The surface this binder covers on Legionella 6,7-dimethyl-8-ribityllumazine synthase is mostly helical, with a glycine-rich loop alongside. It offers a nonpolar patch of methionine, proline and leucine, together with several acidic side chains.

Target sequence: MRQYKNTEEKGIVESFPVAIVISLFNPSVAMPLLDGAIEHLRKRGFKEEHITVVETPGALDIPIFARMLAAENKYEAIIALGSIIHGETYHYTWVGPQVCKDCQDISRDFDIPVIFGVLTTEHASQAMEALGGRYGHKGVNCVDYAVAITNVRRQLASSQ

Starting minibinder, 64 residues: NEELYKAFDKYVEEGDIKALKEALKRRLKEAEEAGEEDEVIEGLKRFLKFLDKLEAKEEEEENN

The predicted pose of the binder on its target:
Amino acid sequence: MRQYKNTEEKGIVESFPVAIVISLFNPSVAMPLLDGAIEHLRKRGFKEEHITVVETPGALDIPIFARMLAAENKYEAIIALGSIIHGETYHYTWVGPQVCKDCQDISRDFDIPVIFGVLTTEHASQAMEALGGRYGHKGVNCVDYAVAITNVRRQLASSQ
Amino acid sequence: NEELYKAFDKYVEEGDIKALKEALKRRLKEAEEAGEEDEVIEGLKRFLKFLDKLEAKEEEEENN
């Protein structure tokens, strides 16, 4: 049996080029989401020259910029961040799934991980619980996920 | 936590950072006393630190 393990869960890691595409549609949620992701990248040992951030007006704008970044072929992972607060009217409930599908298509087409960290909540207070509340911090979790996926991918690539 | 949710709504709608900071400090104390997961405690501290940065930035912009 061959097993490719995620072995680095908390400590300093080998820095690699990473891009964040963030929707600023709900900036009261988006800004702390981004701040946490960047701070955690630094805590994990990422070099400043390896961190790229692209800000977009809305979540539907994420895929075009994620695709442009993927096509540059210089990032080992792309992290999509944002917040969609749809309320009881559900007018925006379709946006998250569509962006997620587009991000997964980009990931497949360019052979690069695209980590989906766009929050979809009914109320603003639910988004707060993913900014360090009972659900942890979504931006931090996405950084850890990018590290884990990159570790597995590197092991697979080296095994030929 | 109804107090924290109300404070967050005011922060989003009105930019009221003070009430949110006070609610987060109480939530952090509760989490520490209850021995909640390190990730939760660190997250609460991180949000408070973010709010401190935000206040400093707003104060700087008002003086310019």

The binder meets this surface with helices 1 and 3. Every structure and outcome here is computed rather than measured. Each mutant is made from the running best, initially the starting design, and all mutations are in the binder.

## Mutant 1

Q: What do p.Gly43His and p.Arg46Gln do to predicted affinity for the target?

A: They lower it sharply. In helix 3, Gly43 grazes target Leu131 and Gly132, while Arg46 forms a salt bridge with target Glu39 and rests against His137 and Val140. Histidine adds bulk where there may be little room, and glutamine removes the charge, but the mutant has no reliable pose to show which matters.

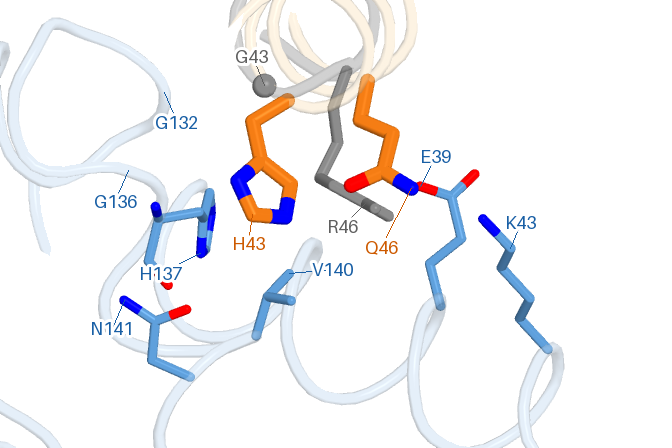
Mutations p.Arg46Gln and p.Gly43His overlaid on the earlier pose, with old side chains gray, new ones orange, and target residues, including Glu39, Gly132 and His137, blue. Only one of the repeated predictions is pictured each time, with dashes for its possible hydrogen bonds; a bond that most other predictions lack is treated as absent in the text.

## Mutant 2

Q: True or false: the p.Phe8Trp, p.Phe47Arg mutant is predicted to outperform the running best in binding.

A: False, it is expected to fall far short. Phe8 in helix 1 lies against target Ala124, Ser125 and Met128, and Phe47 in helix 3 against target Pro32. The mutant cannot be placed with confidence. Tryptophan may be too large, and arginine probably suits a nonpolar patch poorly.

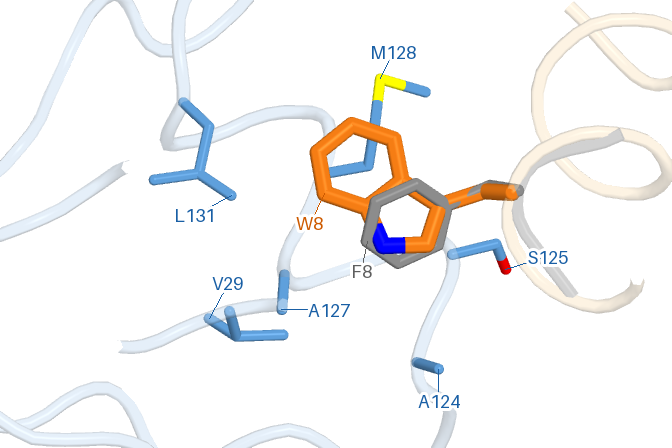
Mutation p.Phe8Trp overlaid on the earlier pose, near target Ala124, Ser125 and Met128.

## Mutant 3

Q: Will the modelled binding be less tight after p.Leu4Arg, p.Leu44Ile and p.Phe50Arg?

A: Yes, far less tight. Binder Leu4 contacts target Met128, binder Leu44 brushes target Gly132, and binder Phe50 covers target Met31, Pro32 and Asp35. The new contacts are uncertain, but replacing hydrophobic contacts with charges seems a likelier cause than the conservative isoleucine.

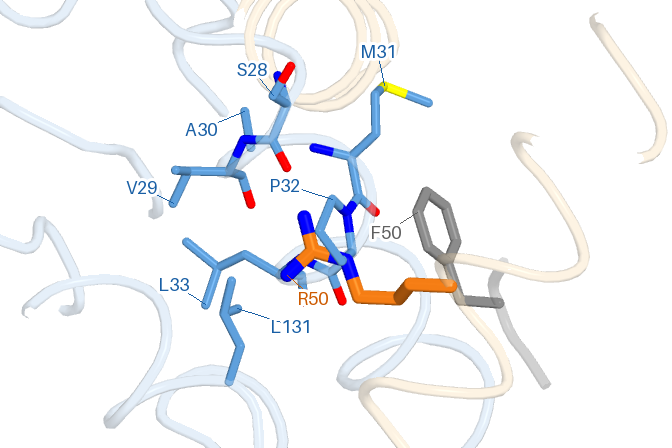
Mutation p.Phe50Arg overlaid on the earlier pose, near target Met31 and Pro32.

## Mutant 4

Q: Would the p.Leu4Gln, p.Tyr11Leu mutant be expected to bind less well than the running best?

A: Yes, much less well. Both sites lie in helix 1, where Leu4 meets target Met128 and Tyr11 leans on target Ser28, hydrogen bonding to its backbone. Glutamine is more polar than leucine, and leucine lacks tyrosine's ring and hydroxyl. Either change could explain why no convincing complex emerges.

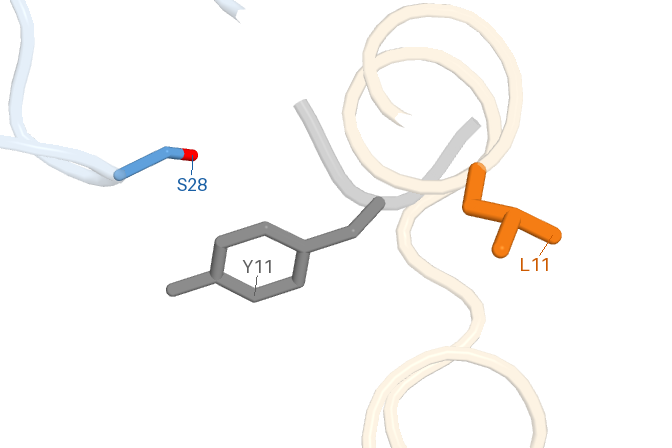
Mutation p.Tyr11Leu overlaid on the earlier pose, beside target Ser28.

## Mutant 5

Q: How do p.Tyr11Phe, p.Val40Ala and p.Phe50Trp change computed affinity?

A: They lower it. Binder position 11 loses the hydroxyl that bonds to target Ser28, and binder Val40, which skims target Gly132 and Gly133, shrinks. Tryptophan may fit over target Met31, Pro32 and Asp35 less neatly than Phe50, although an uncertain pose leaves the cause open.

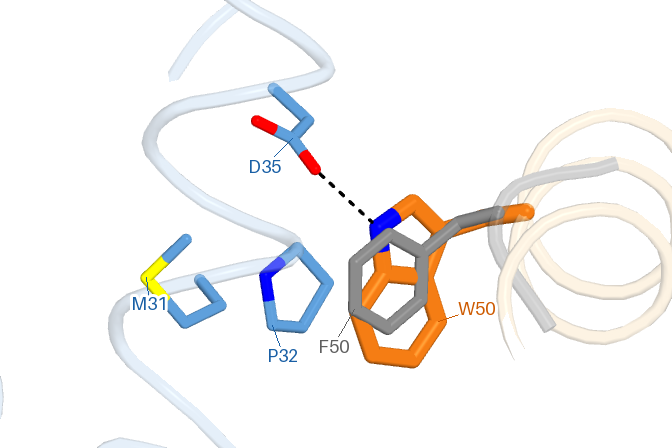
Mutation p.Phe50Trp with target Met31, Pro32 and Asp35.

## Mutant 6

Q: True or false: p.Asp9Ile, p.Val12His and p.Phe47Val together improve predicted binding.

A: False, they weaken it greatly in the model. Binder Asp9 hardly reaches target Ser125, but binder Val12 sits against target Ser28 and Ala124, and binder Phe47 against target Pro32. With no dependable pose, one can only infer that histidine crowds its site or that valine is too short at 47.

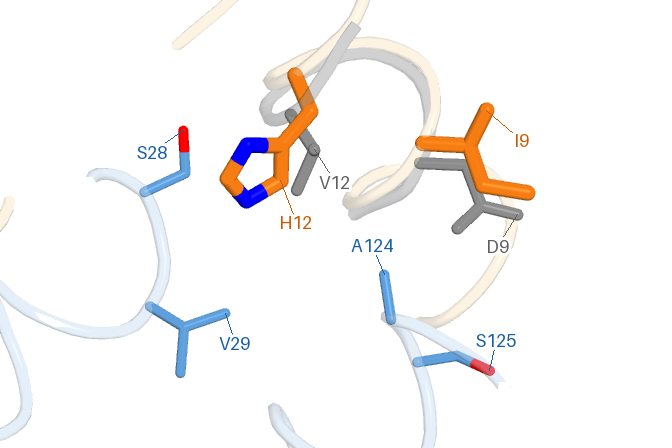
Mutations p.Val12His and p.Asp9Ile overlaid on the earlier pose, near target Ser28, Ala124 and Ser125.

## Mutant 7

Q: Is the target predicted to be bound less tightly after p.Glu36Asp and p.Phe50Tyr?

A: No, about equally tightly. Binder position 36 lies in a loop and makes no lasting target contact in either form. Tyr50 covers target Met31, Pro32 and Asp35 as phenylalanine does, suggesting that the shared ring is what counts. Elsewhere, binder Phe47 gains contact with target Met128 while binder Tyr5 loses it, and binder Tyr11 loses its hydrogen bond. The starting design remains the running best.

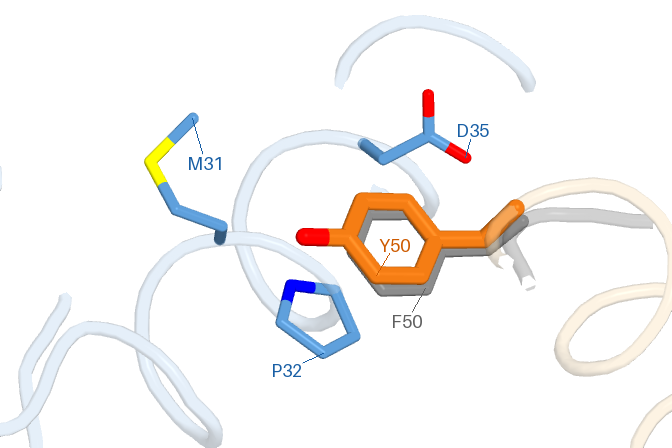
Mutation p.Phe50Tyr with target Met31, Pro32 and Asp35.

## Mutant 8

Q: Would the p.Lys49Leu, p.Phe50Ile mutant bind less well in the model?

A: Yes, far less well. Leucine cannot keep the salt bridge from binder Lys49 to target Glu39, and branched isoleucine lacks the flat face that Phe50 presents to target Pro32 and its neighbours. Both losses on helix 3 may contribute, and the binder's placement becomes unreliable.

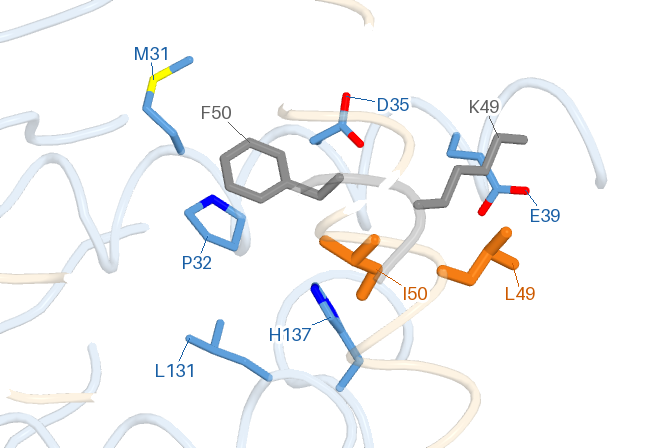
Mutations p.Phe50Ile and p.Lys49Leu with target Met31, Pro32, Asp35 and Glu39.

## Mutant 9

Q: What happens to predicted affinity with p.Tyr5Gln, p.Phe8Val and p.Phe47Arg?

A: It drops steeply. Binder Tyr5 lies along target Ser125, Met128 and Glu129, hydrogen bonding to the last. Its ring disappears along with those of Phe8, also on target Met128, and Phe47, on target Pro32. No trustworthy pose remains, plausibly because both helices lose nonpolar surface at once.

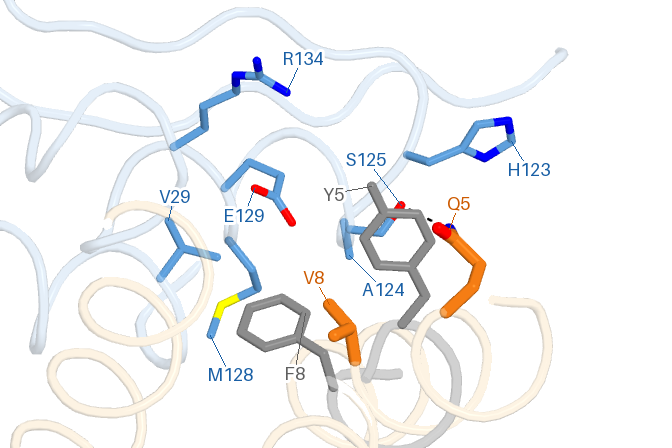
Mutations p.Phe8Val and p.Tyr5Gln with target Ala124, Ser125, Met128 and Glu129.

## Mutant 10

Q: True or false: the p.Tyr5Thr, p.Phe50Gln, p.Lys53Glu mutant would beat the running best in computed binding.

A: False, it would trail by a wide margin. The binder gives up rings that contact target Met128 and Pro32. Its Lys53 also forms a salt bridge with target Asp35, so glutamate there probably turns attraction into repulsion, though the new arrangement is unresolved.

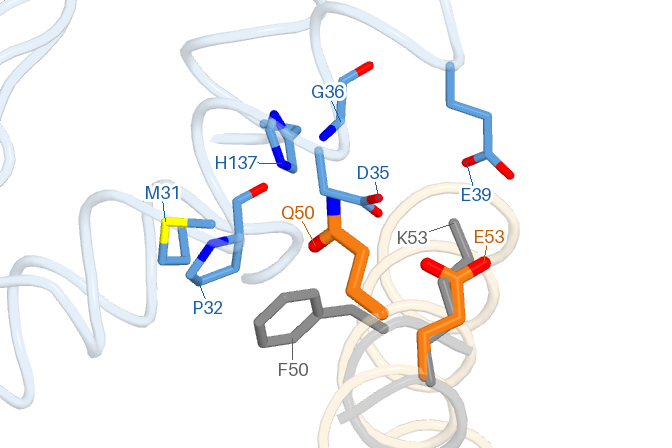
Mutations p.Phe50Gln and p.Lys53Glu overlaid on the earlier pose, near target Pro32, Asp35 and Glu39.

## Mutant 11

Q: Will the predicted hold on the target loosen after p.Phe8Asn, p.Phe50Leu and p.Lys53Glu?

A: Yes, greatly. Small, polar asparagine replaces the ring against target Ala124 and Met128, leucine replaces the ring over target Pro32, and the charge facing target Asp35 is again reversed. Any of these could be responsible, and no clear pose distinguishes them.

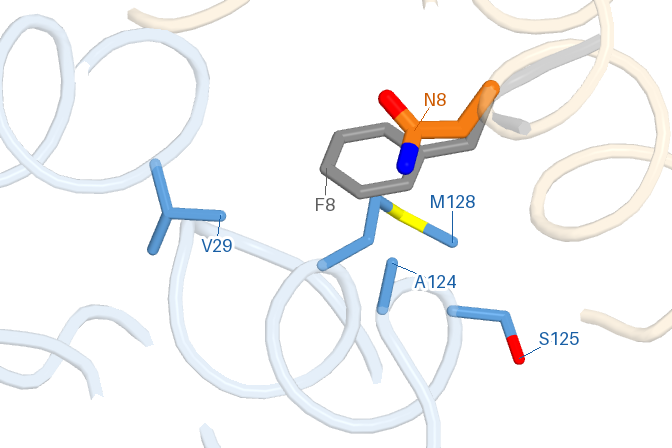
Mutation p.Phe8Asn overlaid on the earlier pose, near target Val29, Ala124 and Met128.

## Mutant 12

Q: Would the p.Glu39Arg, p.Lys49Arg, p.Lys53Arg mutant be expected to bind less well than the running best?

A: No, it is predicted to bind far better. All three sites are in helix 3. The binder's Glu39 has no steady target contact, whereas Arg39 hydrogen bonds to the backbone of target Arg134. Arg49 keeps the salt bridge to the target's own Glu39, and Arg53 now pairs with both target Asp35 and Glu39. Binder Phe47 also gains target Leu131, while binder Tyr5 loses its packing against target Glu129.

Arginine's long reach and broad charged tip plausibly suit these neighbouring acids, but no single mutation can take the credit. This mutant becomes the running best.

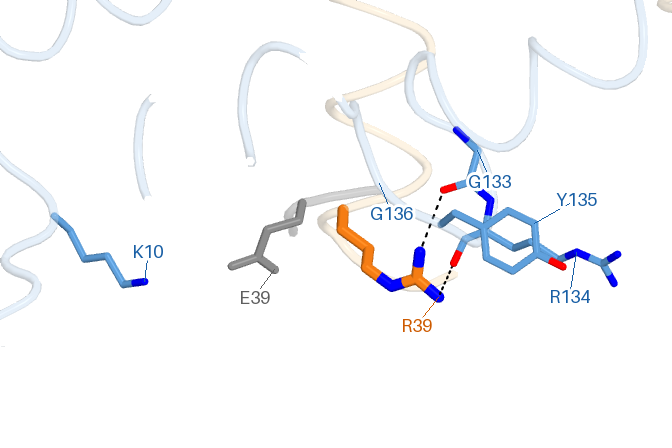
Mutation p.Glu39Arg with target Gly133, Arg134 and Tyr135.

## Mutant 13

Q: What do p.Leu4Gln, p.Tyr5Met and p.Gly43Leu do to modelled affinity?

A: They lower it a great deal. Binder Leu4 and Tyr5 both touch target Met128, and methionine cannot reproduce tyrosine's hydrogen bond to target Glu129. Leucine at 43 may also obstruct the approach to target Leu131 and Gly132. The mutant's pose is too doubtful to separate these effects.

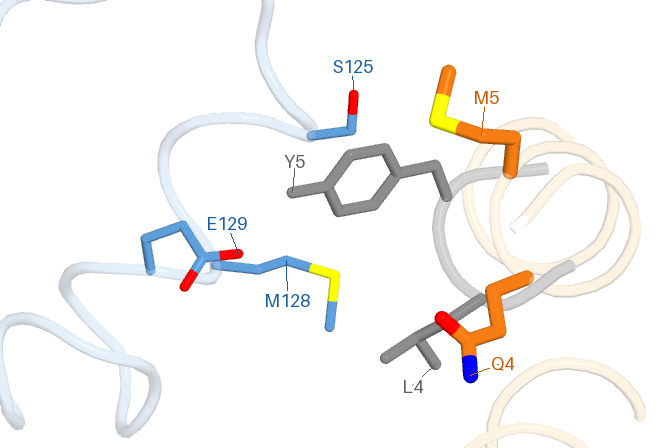
Mutations p.Tyr5Met and p.Leu4Gln overlaid on the earlier pose, near target Ser125, Met128 and Glu129.

## Mutant 14

Q: True or false: the p.Lys10Arg, p.Arg46Ile mutant is predicted to outperform the running best.

A: True, it is expected to bind better. Position 10 in helix 1 has no stable target contact before or after. Ile46 gives up arginine's salt bridge to target Glu39 and its packing on target Val140, but still meets target His137. Meanwhile, binder Tyr5, Phe8 and Val40 gain packing against target Glu129, Leu131 and Arg134, respectively.

The bridge may be dispensable because binder Arg49 and Arg53 already engage the same acid. Both mutations are carried forward.

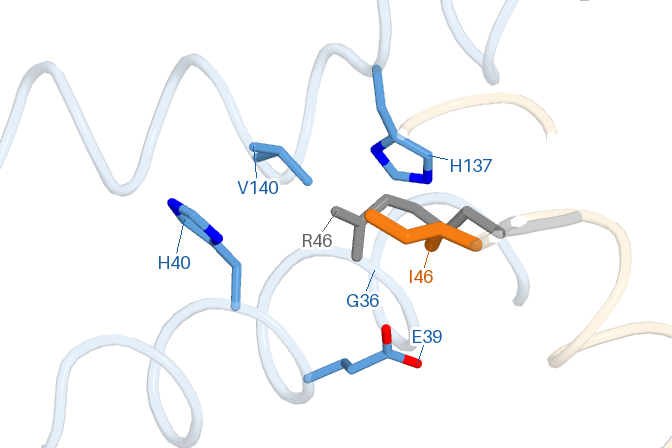
Mutation p.Arg46Ile with target Glu39, His137 and Val140.

## Mutant 15

Q: Will the computed binding be less tight after p.Asp9Glu, p.Tyr11Phe and p.Phe47Leu?

A: No, it is predicted to be tighter. Binder Glu9, like aspartate, only grazes target Ser125. Phe11 stays against target Ser28 without the hydrogen bond, which suggests that the hydroxyl is unnecessary here and may not be the problem in mutant 5. Leu47 lets go of target Pro32 but keeps Met128 and Leu131, suitable partners for an aliphatic side chain.

A salt bridge also appears between binder Glu42 and target Lys43. Which mutation drives the gain is unclear, and all three join the running best.

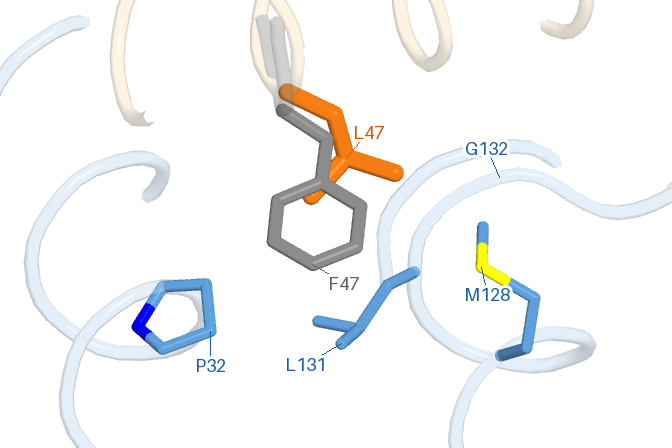
Mutation p.Phe47Leu with target Pro32, Met128 and Leu131.

## Mutant 16

Q: Would the p.Phe8Glu, p.Arg39Val, p.Val40Tyr mutant be predicted to bind less well?

A: Yes, much less well. Binder Phe8 now nestles among target Val29, Ala124, Ser125, Met128 and Leu131, where burying a carboxylate is probably costly. Binder Arg39 and Val40 rest on the target loop at Tyr135 and Arg134, respectively, so resizing them may add to the damage. No credible placement emerges.

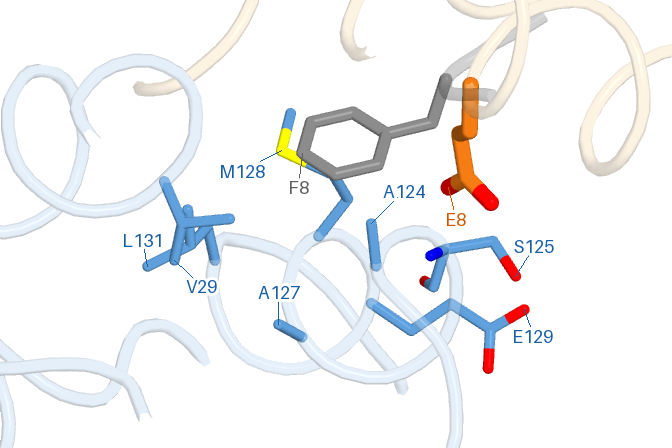
Mutation p.Phe8Glu with target Val29, Ala124, Met128 and Leu131.

## Mutant 17

Q: How does predicted affinity respond to p.Phe8Tyr, p.Gly43Phe and p.Leu47Glu?

A: It falls sharply. Tyrosine adds a hydroxyl at the largely nonpolar site of binder Phe8, a ring replaces the glycine skimming target Leu131 and His137, and a charge replaces the leucine on target Met128 and Leu131. Crowding and buried polarity are both plausible, but the pose is uncertain and tyrosine cannot be judged alone.

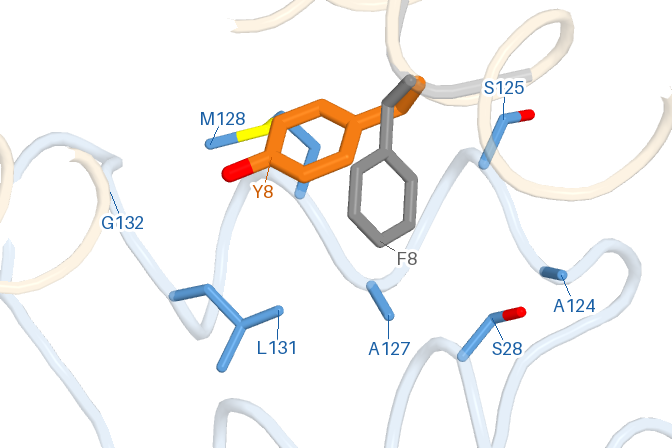
Mutation p.Phe8Tyr overlaid on the earlier pose, near target Ala124, Met128 and Leu131.

## Mutant 18

Q: True or false: the p.Glu13Phe, p.Ile46Arg, p.Phe50Tyr mutant would surpass the running best in modelled binding.

A: False, it would do far worse. In helix 1, Phe13 reaches target Ala124, where glutamate has no steady contact. Arg46 replaces isoleucine's now glancing contacts with packing on target Gly36, Glu39 and Val140, and restores the salt bridge to that glutamate. Tyr50 retains target Met31, Pro32 and Asp35.

Elsewhere, binder Glu9 and Leu47 gain target Ser125 and Pro32, while binder Phe8, Arg39 and Glu42 lose target Ser125, Tyr135 and Lys43, respectively. These exchanges do not readily explain so large a drop, especially as Tyr50 is tolerated in mutant 7.

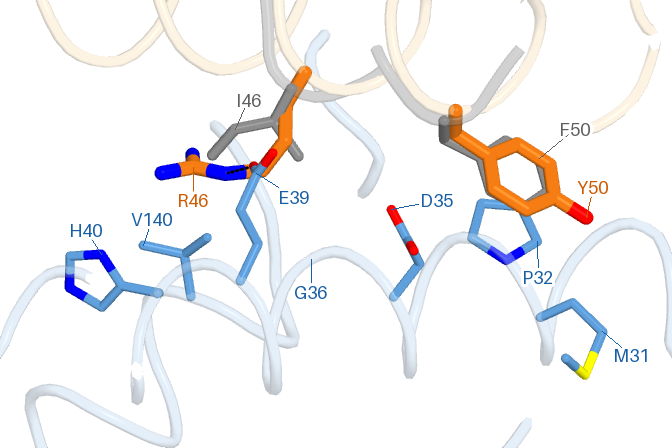
Mutations p.Ile46Arg and p.Phe50Tyr with target Pro32, Asp35, Glu39 and Val140.

## The final design

The overall best is mutant 15, predicted to bind far better than the start. It carries p.Asp9Glu, p.Lys10Arg, p.Tyr11Phe, p.Glu39Arg, p.Arg46Ile, p.Phe47Leu, p.Lys49Arg and p.Lys53Arg.

Final sequence: NEELYKAFERFVEEGDIKALKEALKRRLKEAEEAGEEDRVIEGLKILLRFLDRLEAKEEEEENN

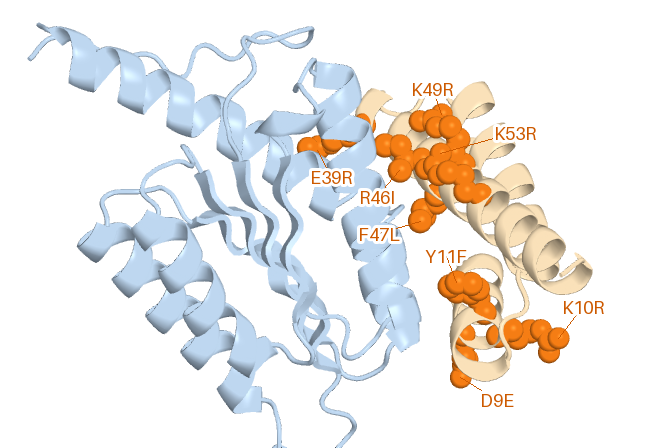
The final complex, with the target pale blue, the binder pale orange and side chains that differ from the start as orange spheres.

## What this target wants

The predictions favor a hydrophobic centre. Binder Leu4, Tyr5, Phe8 and Leu47 gather around target Met128, with Tyr5 also hydrogen bonding to target Glu129. Binder Phe11 and Val12 cover target Ser28, and a six-membered aromatic ring at binder position 50 lies over target Met31 and Pro32.

Around that centre, they favor arginines at binder positions 49 and 53 facing the acidic pair of target Asp35 and Glu39, binder Glu42 opposite target Lys43, and binder Arg39 and Val40 against the target loop. With those arginines present, the favored designs carry isoleucine at 46, so an extra salt bridge is no guarantee of improvement.

The predictions disfavor combinations that put charged or strongly polar side chains at binder positions 4, 8, 47 or 50, remove the ring at 5, add bulk at Gly43, or place an acid at 53. Because every mutant changes several residues, each single-position preference remains an inference.